An isoleucine on a helix of the target, a DUF411 domain-containing protein from Rhizobium, stood out at this binding site: a hydrophobic knob in a surface otherwise made largely of loops bearing acidic residues and glycines. The starting design against it was a helical minibinder of 65 residues.

Target sequence: MWLNPNGRKDEHAASSFYVPVTGVVAFVARSSTASQVRMDIYKDPDCGCRGAWAAVMVDSDFNVVVRAEDFIAIKVKLGIPEKMQGCHTAVVGDYFFEGHVPLGAVERLLNEKSAIAGLAVPGMPRGSLGMGDDPTAAFEVYSLNRPDMEPSLYMRMGS

Starting binder sequence: PTAEEIIRRVEALMHDARTKDMDSYEKMFVLVRLYALKVAAEDDPDLYEWVNENYQEAMRHFRAQ

Predicted structure:
């Protein structure tokens, strides 16, 4: 038995309609760990686990798990074409993000839930997320879809 | 692919790995191709293990550079 002896009148007396707002404010402040989106990042263990890209994903409230021993296997398993491969592979549910995909592109796909396999930024373009700032940088984000995995333009970054 | 074809491809990849100056993407592509050949050999346990041994050797070779 947990009772609220004076709490009703003390916390939400004249503002019982207001109490829902107070409770909502207290609950809405942040996502709990249980509500975080799981992201598995596969990268070369010899480069260490300190990727600037991965750090951005942690800072963006993804539940990031770094996986070292499967980073080659995952590219083969997902069927990512060699020409679209980057230095790491991230997986969220049924989507992959290959290479230095901008946070905005990651968030856009996860919000849209488009029926594609994933996104790729091939190589390590100068100025891409995790590759340093460069106001003159321009690069493409490609979408890939099964079965053919032929790249299509998803988003252009820069001018 | 046939077992003979897999063997030829593994041997060519290992030759390149030992003899060519490769950047990190070329090294990654060698490893991806070797892994794919290992998967292609999965129904032949002796070939599978042989391809896997070469895959592990290539990885060790690249890490030593």

That isoleucine, I72, was touched by L31, V32 and Y35 from the binder's second helix and by Y55 from its third. Farther out, binder R33 formed a salt bridge with target E82, and binder R63 with target D46. Every structure and outcome here reflects a computed picture of the interface, with nothing measured at the bench. Each variant was made from, and compared with, the parent sequence, meaning the best design up to that point.

## Variant 1: Y25K/M28E

These edits put charges on the second helix, where Y25 had rested against target G86, G123 and M124, hydrogen bonding to the G123 backbone, and M28 had touched target K75. They left the binder's predicted hold far looser than that of the parent sequence. The variant could not be placed reliably on the target. Losing ring and methionine packing probably cost more than the charges could repay, although the two edits cannot be judged separately.

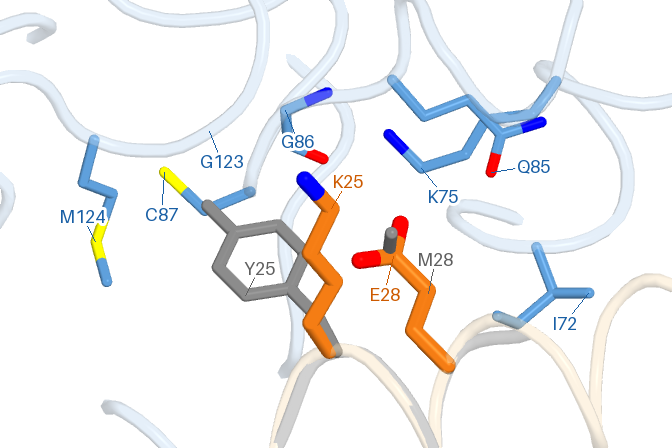
Y25K/M28E is laid onto the parent's pose, with old side chains gray, new ones orange, and target residues, including K75, G86, G123 and M124, blue. In every panel, a dashed line is a polar contact in that particular model; a bond that most other predictions lack is treated as absent in the text.

## Variant 2: Y35E

Glutamate replaced Y35, whose ring had covered I72, A73 and V76 on the target helix. Modelled binding dropped sharply, and no dependable bound arrangement emerged. Those target side chains are nonpolar, so a carboxylate there would presumably have shed water without finding a partner.

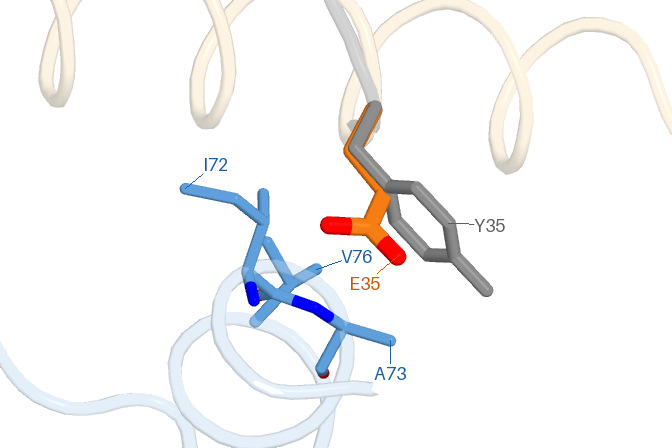
Y35E is overlaid on the parent's pose beside target I72, A73 and V76.

## Variant 3: F29L/V32N

Midway along the second helix, F29, which had touched target E82 and Q85, became leucine, and V32, which had touched target I72, became asparagine. This binder was predicted to fall far short of the parent sequence. Its position on the target was uncertain. A polar amide facing I72 was a plausible cause, but this pair alone could not establish that.

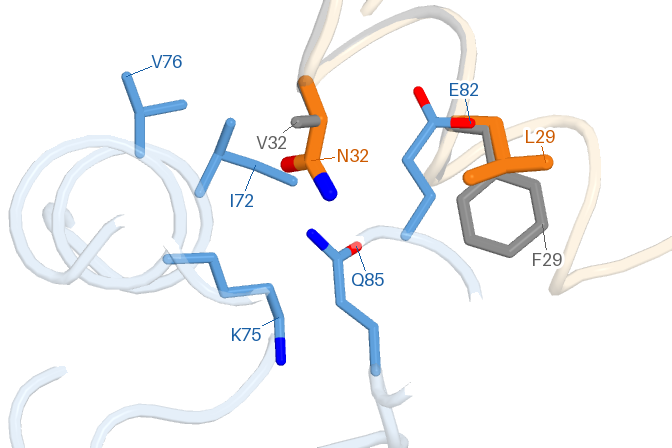
F29L/V32N is superimposed on the parent's pose near target I72, E82 and Q85.

## Variant 4: F29W

Here binder F29, beside target E82 and Q85, was enlarged to tryptophan. The resulting binder was expected to engage the target much less tightly than the parent sequence. No trustworthy contacts could be read, but the double ring may have been too bulky to lie against that loop.

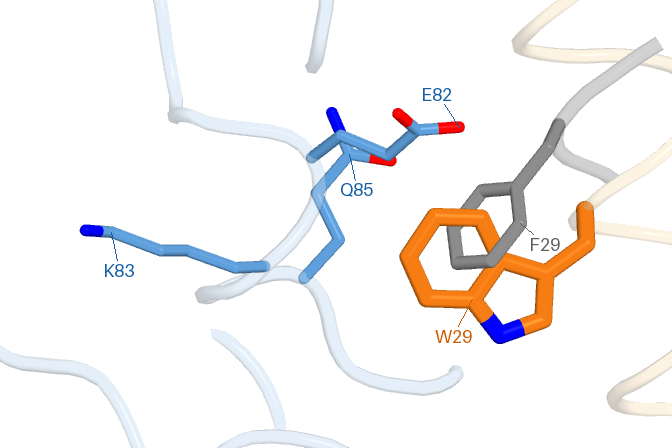
F29W is shown with target E82, K83 and Q85.

## Variant 5: V32Y/W50F

Tyrosine replaced V32, next to target I72, and phenylalanine replaced W50, a third-helix residue with no consistent target contact. Together they left the computed hold far weaker, with no well-defined complex. The tyrosine may have crowded I72, or the loss of W50 may have disturbed the binder's own packing.

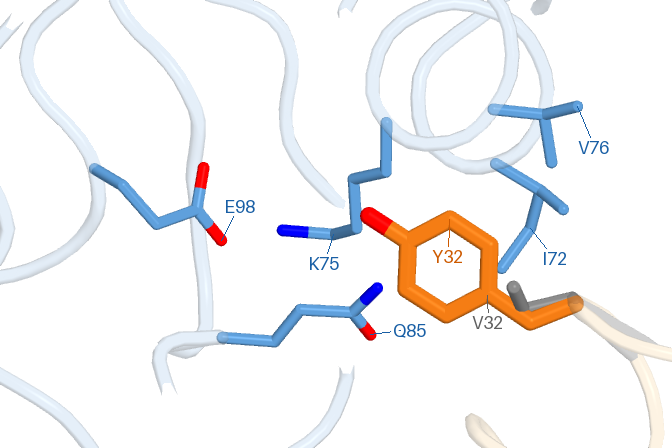
V32Y is laid onto the parent's pose among target I72, K75, V76 and Q85.

## Variant 6: A36K

Lysine was tried in place of A36, a second-helix residue that had only grazed target V76. Predicted binding rose, and A36K joined the parent sequence. K36 now lay against V76, and binder Y55 gained a hydrogen bond to target D70. Lysine's long hydrocarbon stem probably supplied packing beyond alanine's reach, while its charged tip could stay in water near a generally acidic site.

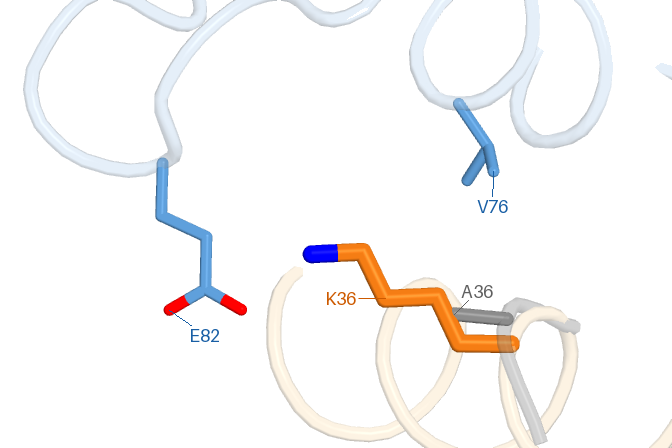
A36K appears with target V76 and E82.

## Variant 7: R63N

Asparagine replaced R63 on the third helix, which in the new parent sequence formed salt bridges with target D44 and D46. This binder greatly underperformed the parent sequence in predicted binding and had no reliable placement. Asparagine can donate hydrogen bonds, but it may have been too short to engage the acidic loop.

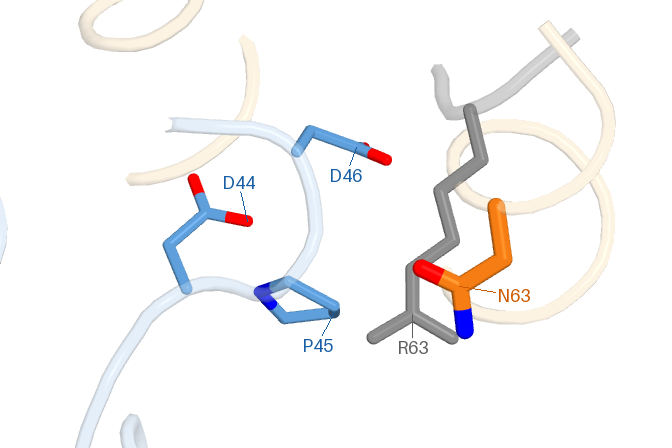
R63N is shown beside target D44, P45 and D46.

## Variant 8: S24W

S24, early in the second helix, had made no lasting contact with the target and was changed to tryptophan. The binder was predicted to engage the target more tightly, so S24W was carried forward. W24 settled against target D44, F71 and C87 and hydrogen bonded to D44, while binder Y25 gained a hydrogen bond to the target's C87 backbone. The large indole apparently filled space that serine had left empty.

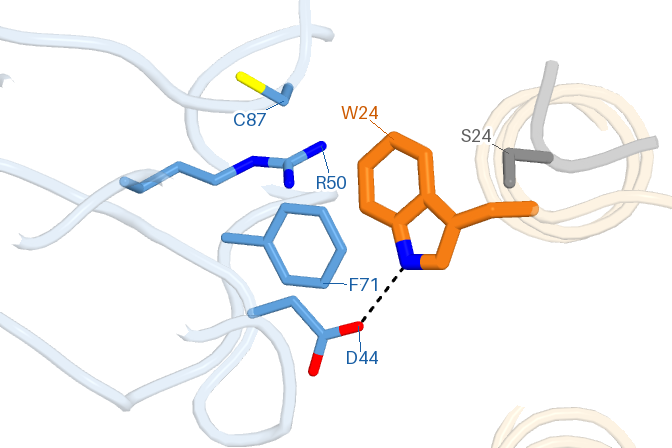
S24W is drawn with target D44, R50, F71 and C87.

## Variant 9: M28K

Lysine replaced binder M28, which had been lying against target F71 and K75. The edit left the modelled hold looser. K28 hydrogen bonded to target Q85 and binder Y35 picked up contact with target I72, but binder W24 lost target F71, and binder Y25 lost both its contact with target G86 and its bond to the C87 backbone. The new polar contact seemingly did not make up for the nonpolar packing, and a positive charge near K75 may have added to the cost.

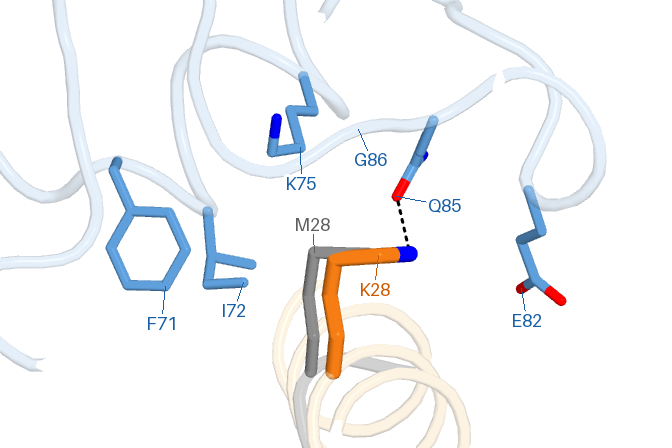
M28K is shown among target F71, K75, Q85 and G86.

## Variant 10: R63M

Methionine was tried at binder R63, then touching target P45 and paired with D46. Computed binding fell steeply. M63 touched target D44, but the salt bridge was gone. Elsewhere, binder W24 traded target F71 for G86, binder M59 reached F71, and binder Y25 lost its links to target G86 and C87. Length alone therefore seemed insufficient at position 63, where the aspartates probably needed a polar partner.

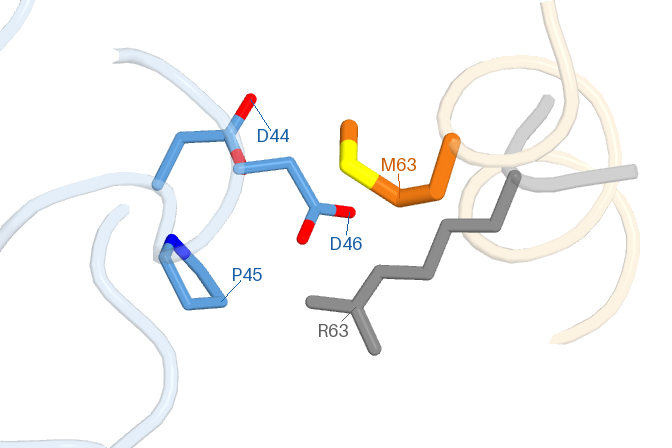
R63M appears next to target D44, P45 and D46.

## Variant 11: Y25H/V32W

Histidine replaced Y25, which had covered target G86, G123 and M124 and bonded to the C87 and G123 backbone, while tryptophan replaced V32, between target I72 and E82. The binder was predicted to engage the target far less tightly, and no convincing complex formed. As with V32Y, a large ring at position 32 may have held the surfaces apart, but both times a second edit clouded the reading.

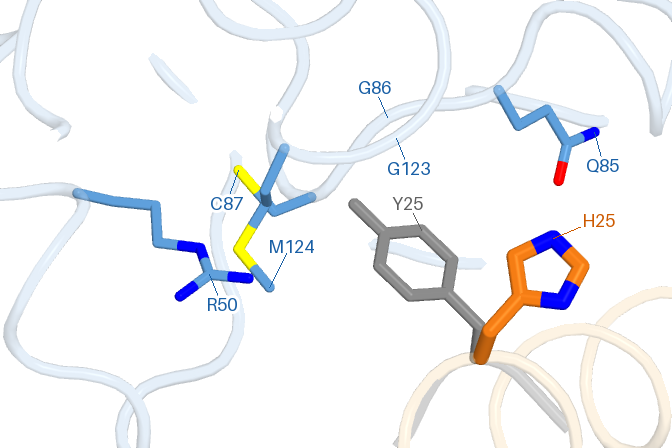
Y25H is overlaid on the parent's pose near target G86, C87, G123 and M124.

## Variant 12: F29L/V32I

Binder F29, against target E82, became leucine, and binder V32, against target I72 and E82, became isoleucine. This binder outperformed the parent sequence in predicted binding, and both edits were kept. L29 still touched E82, and I32 touched I72 and Q85. Binder W24 shifted onto target G86, G123 and M124, giving up F71 and its hydrogen bond to D44, while binder Y25 left G86.

The aliphatic pair may have let the helix seat more comfortably. Since F29L had also been in variant 3, suspicion for that loss fell on V32N, although the parent sequence had changed in between.

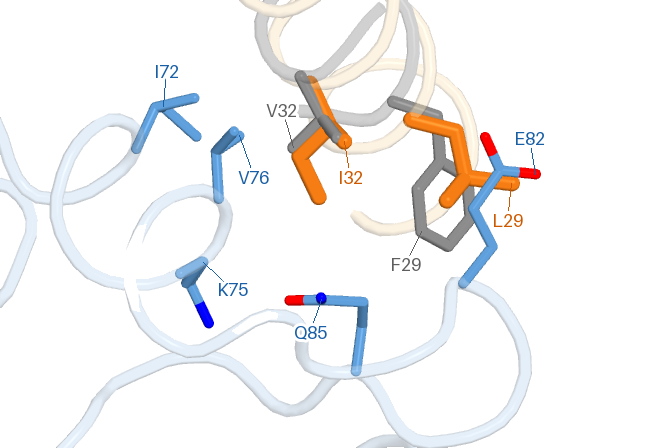
F29L/V32I is shown with target I72, V76, E82 and Q85.

## Variant 13: K36M

Methionine replaced binder K36, which had leaned on target V76. The edit loosened the predicted hold. M36 still touched V76, so the contacts did not explain the loss. One possibility is that lysine's charge was attracted to the acidic site from a distance.

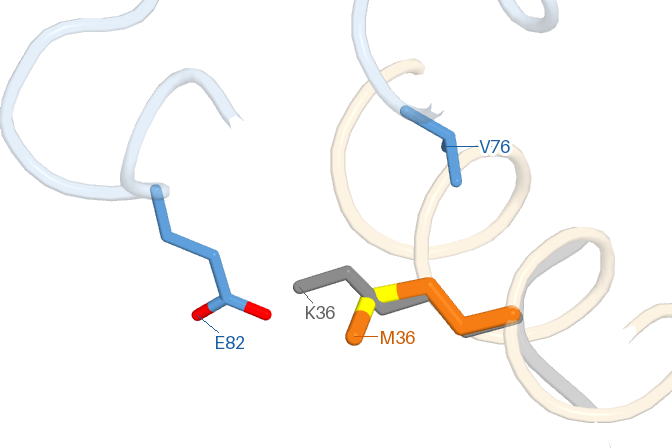
K36M is drawn beside target V76 and E82.

## Variant 14: L29F

Binder L29, against target E82, was returned to phenylalanine with I32 left in place. Modelled binding dropped. F29 touched target E82 and Q85, and binder Y25 lost a hydrogen bond to the E82 backbone. Binder W24 moved from target G123 and M124 to C47 and F71, bonding again to D44. This reversal isolated a benefit of leucine in this background and, together with F29W, suggested that position 29 had little room for bulk.

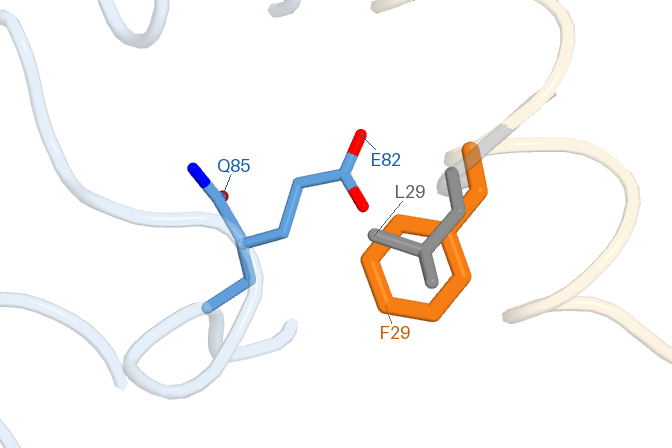
L29F appears with target E82 and Q85.

## Variant 15: R63H

Histidine replaced binder R63, which had bridged to target D44 and D46 and touched P45. This binder roughly matched the parent sequence in predicted binding, and arginine was retained. H63 hydrogen bonded to D44 and lay against both aspartates. A salt bridge thus appeared dispensable, perhaps because histidine combined more reach than asparagine with the hydrogen bond donor that methionine lacked.

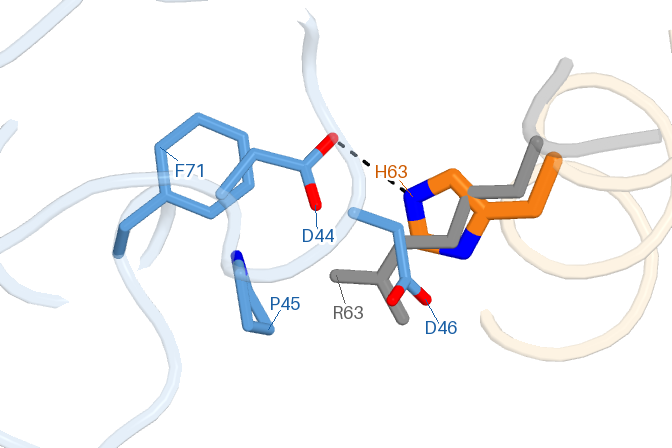
R63H is shown with target D44, P45, D46 and F71.

## Variant 16: Y35W

Binder Y35, over target I72, A73 and V76, was changed to tryptophan. The binder was expected to engage the target about as tightly as the parent sequence, which stayed unchanged. W35 covered the same residues and also reached target D70. Set beside Y35E, this suggested that the patch needed a broad nonpolar face, which either aromatic residue could provide.

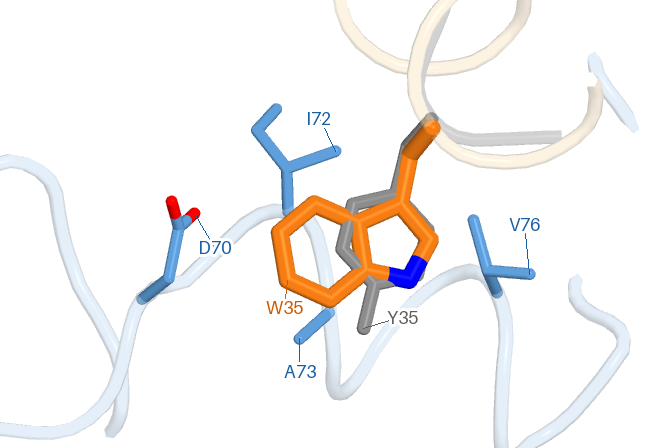
Y35W is drawn with target D70, I72, A73 and V76.

## Variant 17: W24I/M28T

Isoleucine replaced W24, which had spanned target G86, C87, G123 and M124, and threonine replaced M28, which had touched target K75 and G86. The pair left the computed hold weaker. I24 kept only M124 and T28 only K75, although binder L29 gained target Q85. The smaller side chains probably covered the loops too poorly, and both are branched near the backbone, which helices tend to disfavor. Their separate shares of the loss remained unknown.

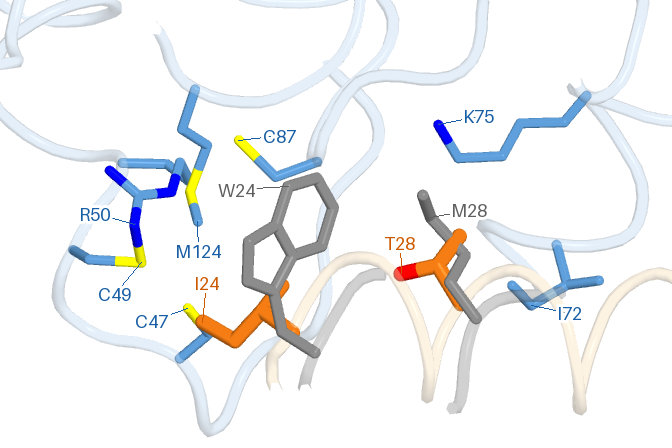
W24I/M28T is shown among target R50, K75, C87 and M124.

## Variant 18: Y25F

Phenylalanine was tried at binder Y25, which by then hydrogen bonded to the backbone of target E82. Predicted binding held about steady, and the edit was not adopted. F25 lay against target G86, G123 and M124, while binder W24 left those residues for C47 and F71 and a hydrogen bond to D44. The tyrosine hydroxyl seemed unnecessary, perhaps because the neighboring rings could share this surface in more than one way.

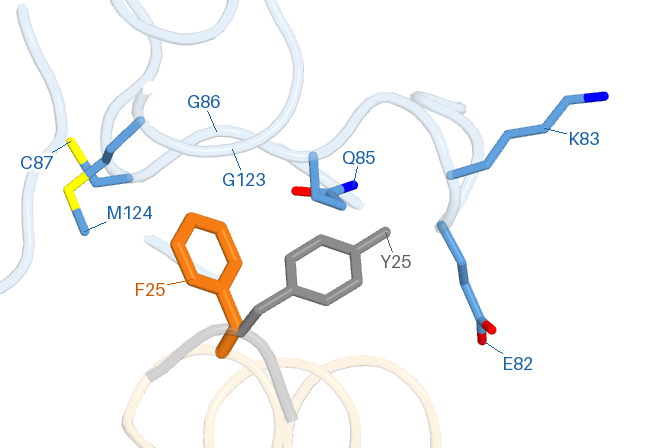
Y25F appears with target E82, G86, G123 and M124.

## The resulting design

The best design overall was variant 12, which carried S24W/F29L/V32I/A36K relative to the start. It was predicted to bind far better than the starting design, and its interface was modelled with confidence.

Final binder sequence: PTAEEIIRRVEALMHDARTKDMDWYEKMLVLIRLYKLKVAAEDDPDLYEWVNENYQEAMRHFRAQ

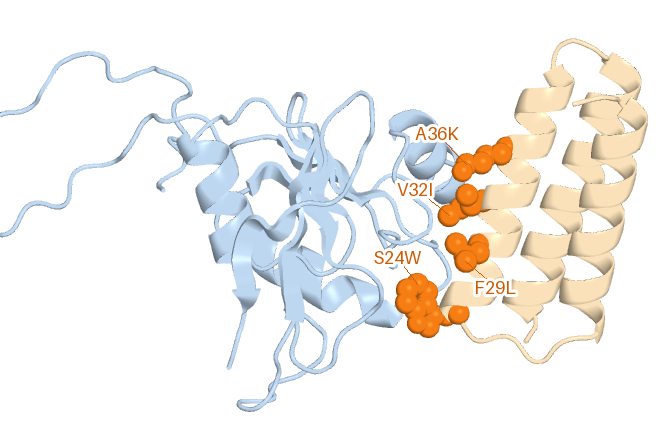
The whole final complex is shown with the target pale blue, the binder pale orange, and the side chains of S24W/F29L/V32I/A36K as orange spheres.

## What this target wants

The predictions favored a nonpolar cradle around target I72, built from binder L31, I32, Y35 and Y55. Position 35 suited tyrosine or tryptophan, and position 32 a compact branched side chain, valine or isoleucine. Next to target V76, lysine at binder position 36 did better than alanine or methionine.

Over the target loops bearing G86, C87, G123 and M124, the favored binder residues were tryptophan at 24 and tyrosine or phenylalanine at 25, with methionine at 28 alongside. Binder L29 and R33 faced target E82, and arginine or histidine at binder position 63 engaged target D44 and D46. Binder L31, R33, Y55 and M59 were never edited, so their value rested on modelled contacts alone.

The predictions argued against glutamate at binder position 35, lysine at 28, aromatic bulk at 29, and asparagine or methionine at 63. Less certainly, because the edits came in pairs, they also disfavored polar or large aromatic residues at 32, lysine or histidine at 25, glutamate at 28, and smaller side chains at 24 and 28.